A minibinder for a putative Circoviridae replication protein

A protein surface that mixes charged groups with aromatic and aliphatic side chains poses a double problem: a binder must cover the nonpolar parts while offering partners to the polar groups it takes away from water. Here the surface belongs to a putative viral replication protein from Circoviridae sp., and the binder is a 74-residue miniprotein. Every structure and every effect on binding described below is a computed prediction rather than a measurement.

Target sequence: MSKQVIGRTFIGTLNNPTEHYPDITPAEYLEAWRTRAGAEYVTGQLEKGQEGTVHIQFFVQWKKPTKKAITALKKHCKHAHFELVKVNNGADDYCNKEDTRVEGPWEYGLKPARKNLKGDTRRRNE

Starting binder: DEDEDELDYMDVLYRARRELAELGFTPKRPFDLRPADPDSDDDNEYIAEYYDRSGTFRRFLVEVDGTTLTFTEQ

Predicted structure:
């Protein structure tokens, strides 16, 4: 790729997670973004798309001033697709929508410094 | 030179868990795999931390060559 997409906040999509990592649960997959990829925050869930494709939909963010190129994210998981979040207009809520949820949501790490940004935050294992 | 032959972190984690489970080892979840040298650009060596059947801690160097993993107890 001749241009790098670089930022600290991304939406990721991992299609067919059990085909890639059969013994890794969605919760473990998401937690590894925090514990091994250095993210400050990750949240996501297992979803089923309109065509029946199962995927993990997730939001991942690094602490300022860290920035990541998508190529660096692919070293952690090459099977995921990533989109840069330039302005967060509810991208984390998008990754927690109930209408497509099969399982989850899961949340790891410290939500960004904006207190009560959404007013009410669902959390697991806090 | 093909990207399909490279394993990412999650690939190595999955493969190590499966292959070591066949030998009777249980991962020290969720921290059972880490890069051997976090300061290196080299992504072909990892440390795996597992327990044997008796619950005794075991540590392995994991060397990645293409899609092949080799385990050497540390």
């Amino acid at each position: 790729m001749s241009k790098q997409v670089i930022g600290r906040t991304f939406i990721g999509t991992l299609n067919n997670p059990t085909e890639h990592y059969p013994d890794i649960t969605p919760a473990e997959y998401l937690e590894a973004w925090r514990t091994r990829a250095g993210a400050e925050y990750v949240t996501g869930q297992l979803e089923k798309g309109q065509e029946g494709t199962v995927h993990i939909q997730f939001f991942v963010q690094w602490k300022k001033p860290t920035k990541k190129a998508i190529t660096a994210l692919k070293k952690h998981c090459k099977h995921a697709h990533f989109e840069l979040v330039k302005v967060n207009n509810g991208a984390d809520d998008y990754c927690n929508k109930e209408d497509t949820r099969v399982e989850g949501p899961w949340e790891y790490g410290l939500k960004p410094a904006r207190k009560n940004l959404k007013g009410d935050t669902r959390r697991r294992n806090e | 030179d093909e990207d399909e032959d490279e394993l990412d972190y999650m690939d190595v984690l999955y493969r190590a868990r499966r292959e070591l489970a066949e030998l009777g080892f249980t991962p020290k979840r969720p921290f059972d795999l880490r890069p051997a040298d976090p300061d290196s650009d080299d992504d072909n060596e990892y440390i795996a931390e597992y327990y044997d059947r008796s619950g005794t801690f075991r540590r392995f160097l994991v060397e990645v060559d293409g899609t092949t993993l080799t385990f050497t107890e540390q």

Each step applies mutations to the reference, meaning the best binder so far. The first reference is the starting binder, which cannot be placed on the target with confidence.

Step 1 combines L13Y in the binder's first helix with P30H in a loop, and predicted binding is weaker. Both mutations introduce aromatic rings, but neither version docks reliably, so there are no contacts to explain the loss.

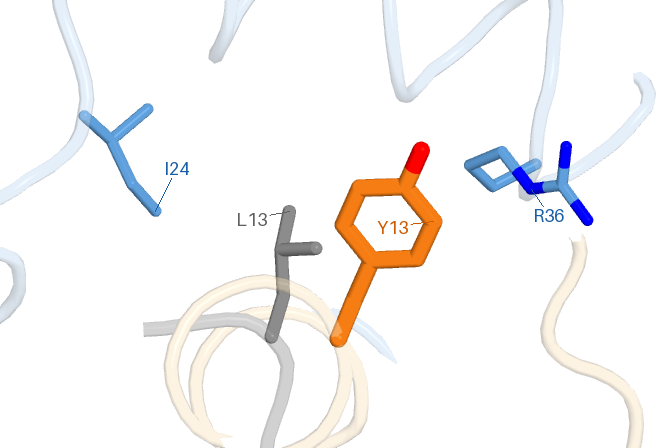
L13Y near target Ile24 and Arg36, with the old side chain in gray, the new one in orange and target residues in blue. Throughout, dashed lines are the polar contacts of just the one model drawn; the text goes by what most predictions agree on, which may be fewer bonds.

Step 2 makes E4Q in a loop, D11M in the first helix, and L33I and P35I in the first strand, a set that is expected to hurt. It removes acidic groups and adds nonpolar surface, while the binder's placement stays uncertain.

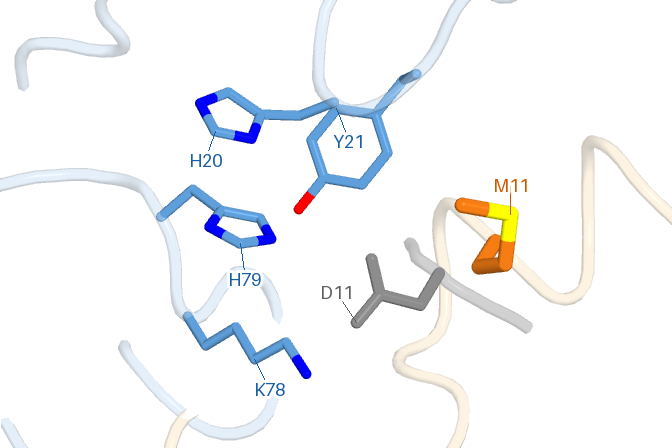
D11M with target His20, Tyr21, Lys78 and His79.

In step 3, the loop mutation L7Y and the helix mutation R18N give a poorer predicted binder. With no settled binding geometry, the added ring and the lost positive charge cannot be judged structurally.

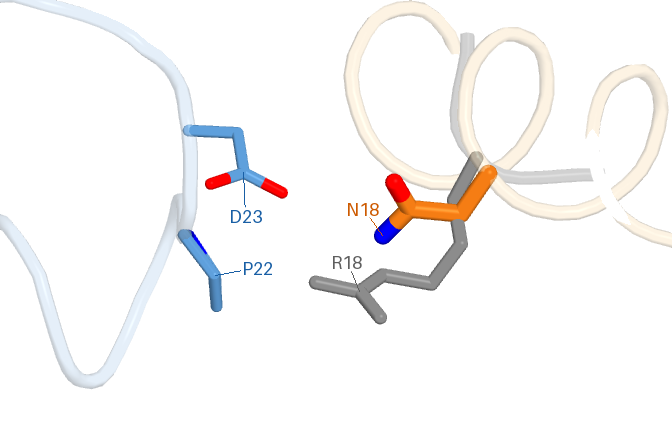
R18N beside target Pro22 and Asp23.

Step 4 tries Y14F alone, for a predicted loss. Only a hydroxyl is removed from this helix residue, which suggests that the group is useful, although no dependable model yet shows a partner for it.

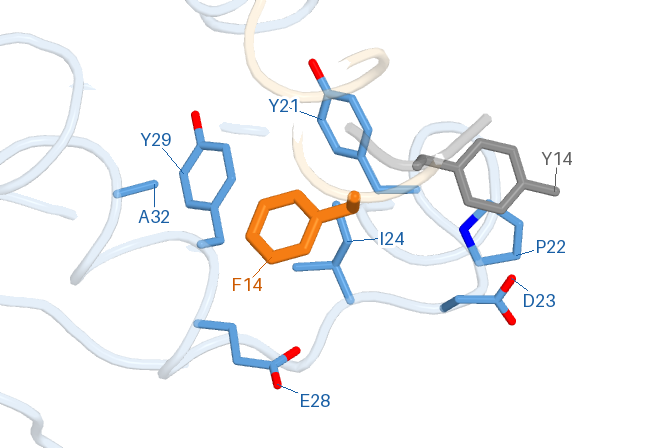
Y14F among target residues including Tyr21, Pro22, Asp23 and Ile24.

Step 5 brings together Y9R and R18S in the helix, F31Y in a loop and L33V in the first strand, and predicted binding weakens. The complex remains poorly defined, leaving the cause open.

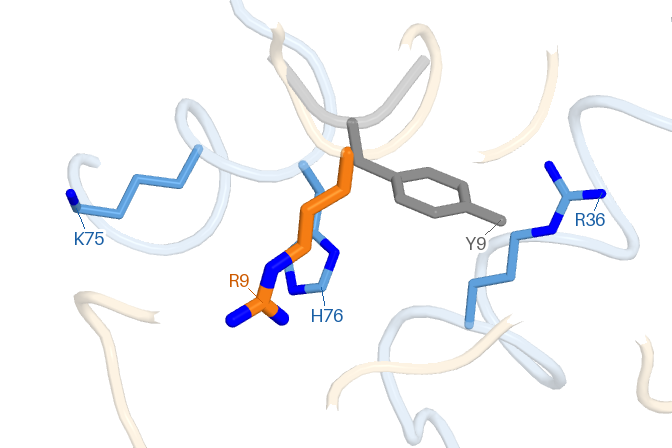
Y9R with target Arg36, Lys75 and His76.

Step 6, M10E with Y14W, is expected to hurt. It puts a carboxylate and a larger ring on neighbouring helix turns without producing a trustworthy interface. The starting binder is still the reference.

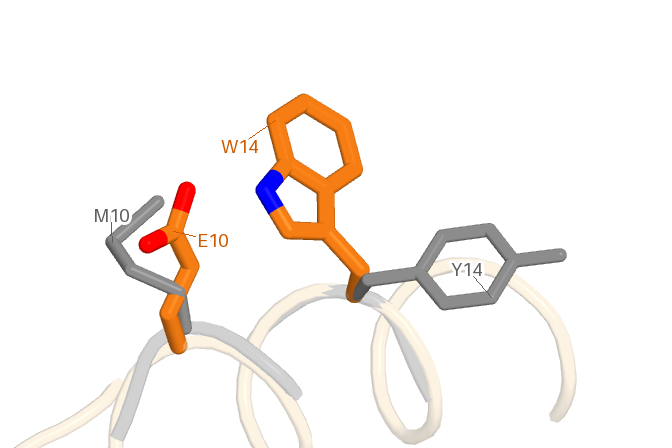
M10E and Y14W, with the old binder laid onto the new pose and no target residue close enough to draw.

Step 7 pairs M10Y in the helix with D43P in a loop, and the result is a predicted gain. The binder now has a defined place on the target. Its Tyr10 nestles among target Tyr21, Ile24, Tyr29, Ala32, His76 and Cys77, with hydrogen bonds to His76 and the backbone of Tyr29. Binder Pro43 rests against target Lys75. Tyrosine plausibly suits this pocket because its ring covers nonpolar surface while its hydroxyl can reach polar groups, and proline may stiffen its loop. Their contributions cannot be separated, and both enter the reference.

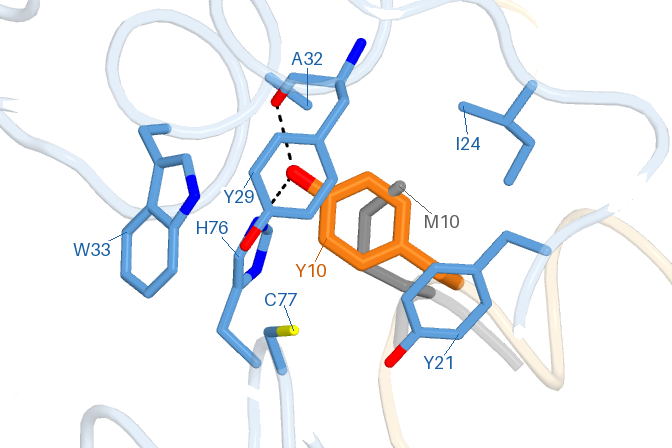
M10Y among target residues including Tyr21, Ile24, Tyr29 and His76.

Step 8 introduces D41W and D42W, making a poorer predicted binder. In the reference, binder Asp41 forms a salt bridge with target Lys68 and lies against Ala72, while binder Asp42 pairs with target Lys75. With the tryptophans, the docking becomes uncertain again. Bulky neutral rings are probably poor substitutes for carboxylates beside these lysines.

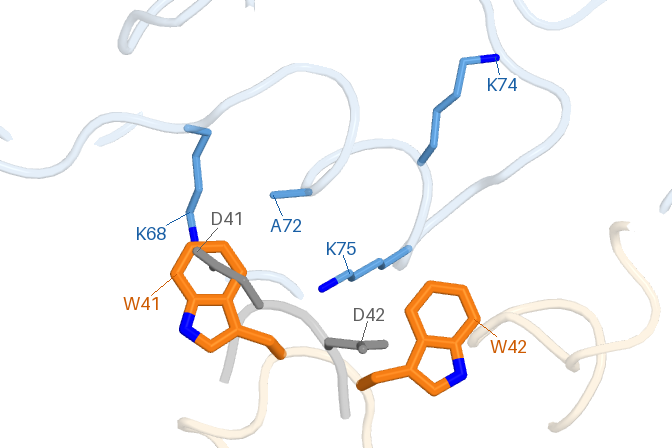
D41W and D42W with target Lys68, Ala72, Lys74 and Lys75.

Step 9 makes Y10R and D42N, and predicted binding is far weaker. The binder gives up both its pocket-filling ring and the charge that pairs with target Lys75, and it no longer has a reliable position. Burying arginine in a largely nonpolar pocket is likely to be costly, though either mutation could contribute.

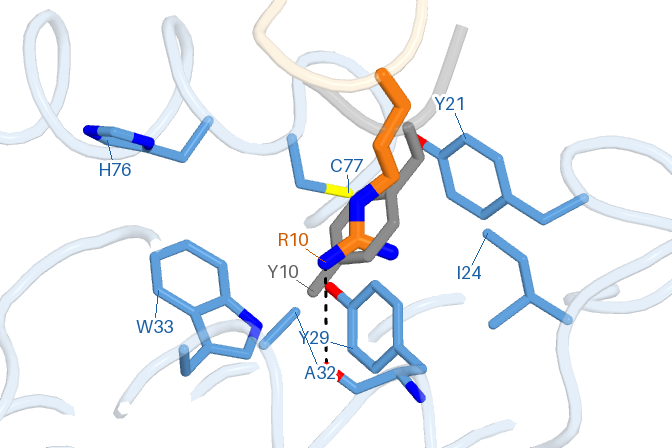
Y10R among target residues including Tyr21, Ile24, Tyr29 and His76.

In step 10, D3P leaves predicted binding about the same. Binder Asp3 has no lasting contact, and proline only grazes target Lys78, consistent with a loop position at the fringe of the interface. The mutation is not kept.

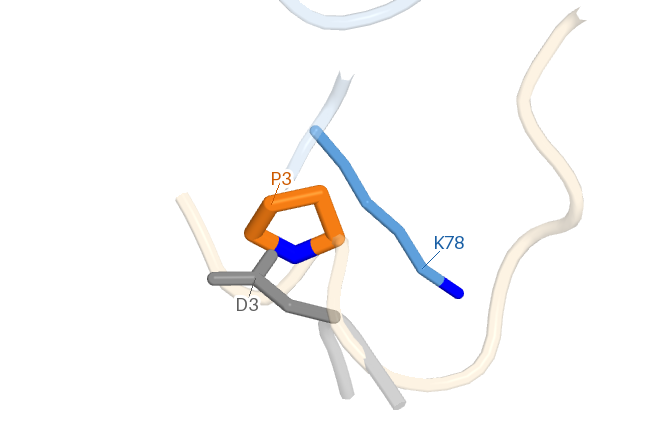
D3P near target Lys78.

Step 11 tries L13Y alone, for a large predicted gain, and it joins the reference. The local contacts hardly explain this: binder Leu13 brushes target Ile24 and Glu28, and the tyrosine brushes only Ile24. More happens elsewhere. Binder Tyr14 settles against target Tyr21, binder Asp8 leaves Tyr21 and meets target Lys75, and the backbone of binder Leu7 gains a hydrogen bond to Lys75 as that of binder Glu6 loses one to target Lys78. The larger ring may therefore adjust how the helix sits. The same mutation is part of the predicted loss in step 1, so its value seems to depend on context, whether the absence of P30H or the presence of M10Y and D43P.

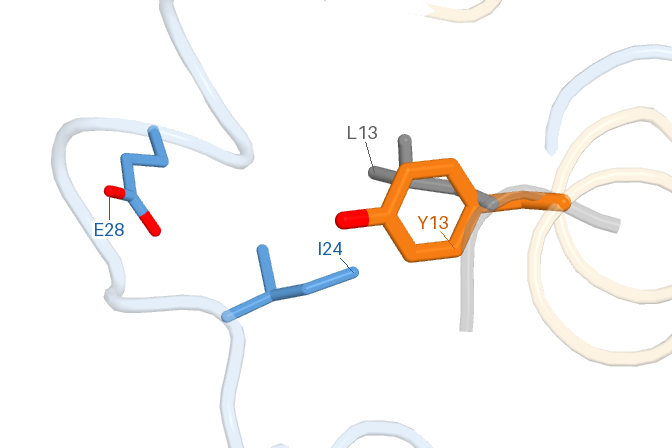
L13Y beside target Ile24 and Glu28.

Step 12, T26G, is predicted to be roughly neutral. Neither threonine nor glycine keeps in touch with the target from this loop, and the reference stays as it is.

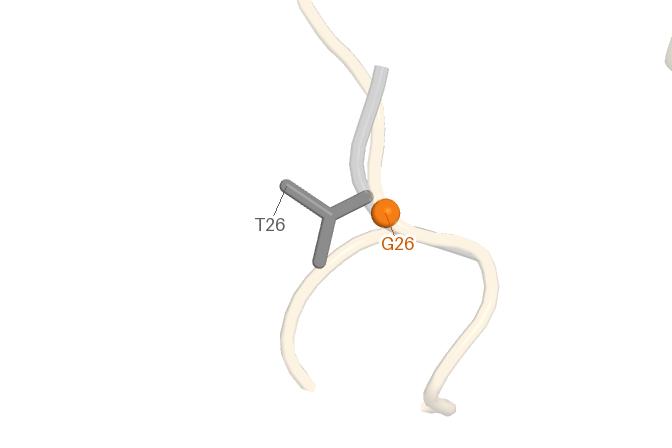
T26G, with no target residue near enough to draw.

Step 13 combines the loop mutations D8E and D41S, which are expected to hurt badly. Binder Asp8 lies against target Lys75, His76 and Lys78. The longer glutamate keeps the hydrogen bond to the Lys78 backbone but trades Lys75 and His76 for target Tyr21 and Cys77. Binder Ser41 loses the salt bridge to target Lys68 and makes only glancing contacts. Binder Tyr9 also loses its backbone hydrogen bond with target His76, and binder Tyr10 parts from Cys77. A disturbed helix and a missing charge pair are both plausible causes.

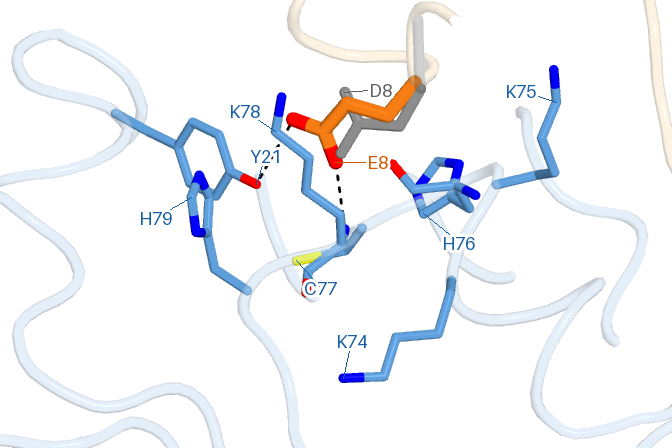
D8E with target residues including Tyr21, Lys75, His76, Cys77 and Lys78.

Step 14 makes F25Y and A36V in loops and T56R and V64A in the third strand, giving a better predicted binder. None of these positions holds a consistent target contact before or after. However, binder Tyr14 now reaches target Pro22, and binder Arg29 leans on target Asp23. The benefit is presumably indirect and cannot be assigned to one mutation. All four are carried forward.

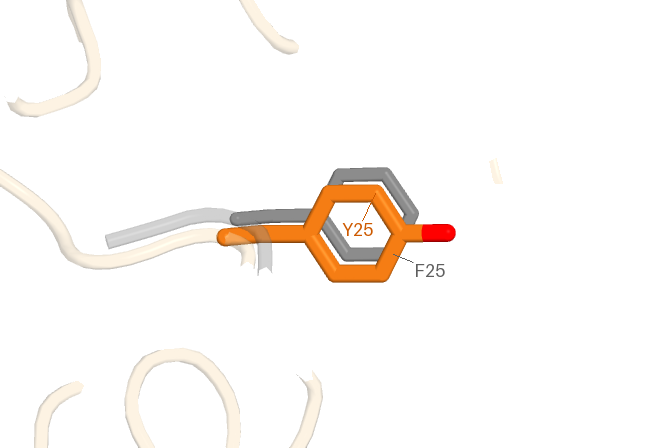
F25Y, with no target residue close enough to be shown.

With L7F, R17Y, P38K and D42L in step 15, predicted binding is much weaker. Binder Arg17 forms a salt bridge with target Asp23, whereas tyrosine finds no regular partner, and binder Tyr14 also loses its hydrogen bond to Asp23. Binder Leu42 touches target Lys75 but cannot pair with its charge as aspartate does. There are new contacts, including a backbone hydrogen bond from binder Phe7 to Lys75, binder Lys38 against target Gly38, and a hydrogen bond from binder Tyr10 to target His76. They apparently do not make up for the lost polar pairs.

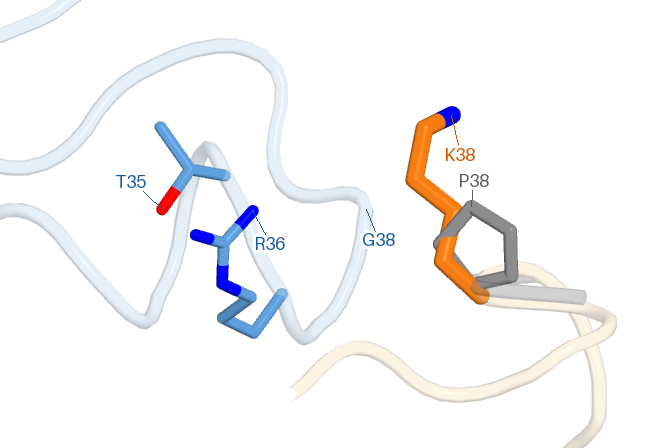
P38K near target Thr35, Arg36 and Gly38.

Step 16 pairs Y9F with P38A and yields a predicted loss. Binder Phe9 keeps the tyrosine's contacts with target Arg36 and His76 and its backbone hydrogen bonds with target Lys75 and His76. Binder Ala38, like proline, only skims target Arg36, Ala37 and Gly38. Farther away, the salt bridge from binder Asp32 to Arg36 disappears, as do the contacts gained in step 14, while binder Tyr14 and Pro43 come to rest on target Asp23 and Lys75, respectively. Losing the hydroxyl or the proline's rigidity may shift the binder, but the local contacts do not say which.

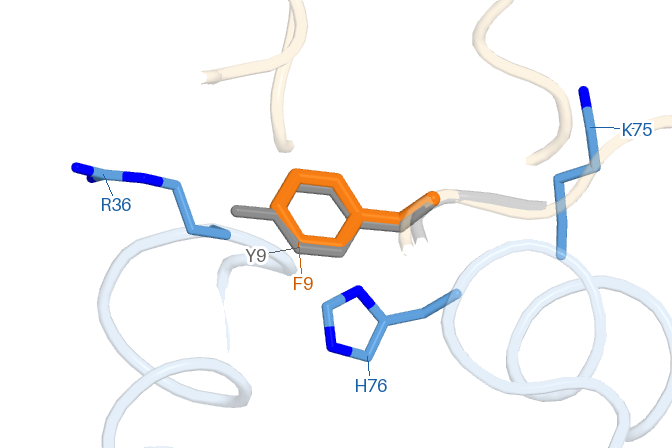
Y9F beside target Arg36, Lys75 and His76.

The best design is the reference from step 14, carrying M10Y, L13Y, F25Y, A36V, D43P, T56R and V64A. It is a far better predicted binder than the start, and its interface is modelled with confidence.

Final binder: DEDEDELDYYDVYYRARRELAELGYTPKRPFDLRPVDPDSDDPNEYIAEYYDRSGRFRRFLVEADGTTLTFTEQ

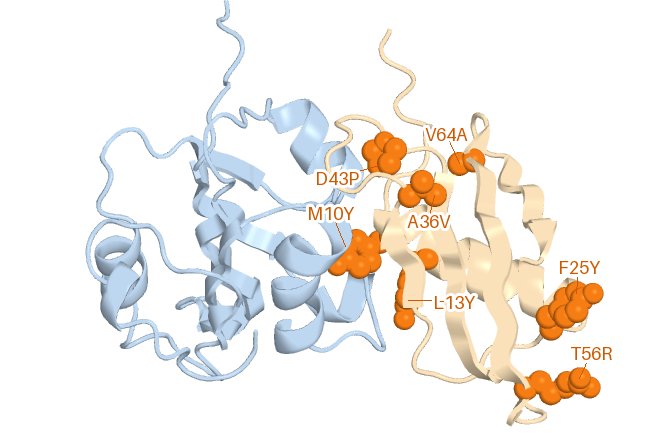
The final complex, with the target in pale blue, the binder in pale orange and side chains that differ from the start as orange spheres.

Against this target, the predictions favor a helix face rich in tyrosine. Binder Tyr10 occupies the pocket formed by target Tyr21, Ile24, Tyr29, His76 and Cys77. Binder Tyr13, the only mutation with a predicted gain on its own, ends up against Ile24. Binder Tyr14 covers target Tyr21, Pro22 and Ile24 and hydrogen-bonds to target Asp23, while binder Tyr9 lies on target Arg36 and pairs its backbone with that of target Lys75 and His76.

Around this core, the predictions favor complementary charges. Binder Asp11, Asp32, Asp41 and Asp42 pair with target Lys78, Arg36, Lys68 and Lys75, respectively, and binder Arg17 and Arg29 meet target Asp23 and Glu28. The short binder Asp8 fits beside the backbone of target Lys78. The changes to avoid appear to be a charge at binder position 10, phenylalanine at 14 and perhaps 9, a longer acid at 8, and neutral replacements for the residues that form salt bridges. Apart from Y14F, these cautions rest on mutations made in combination.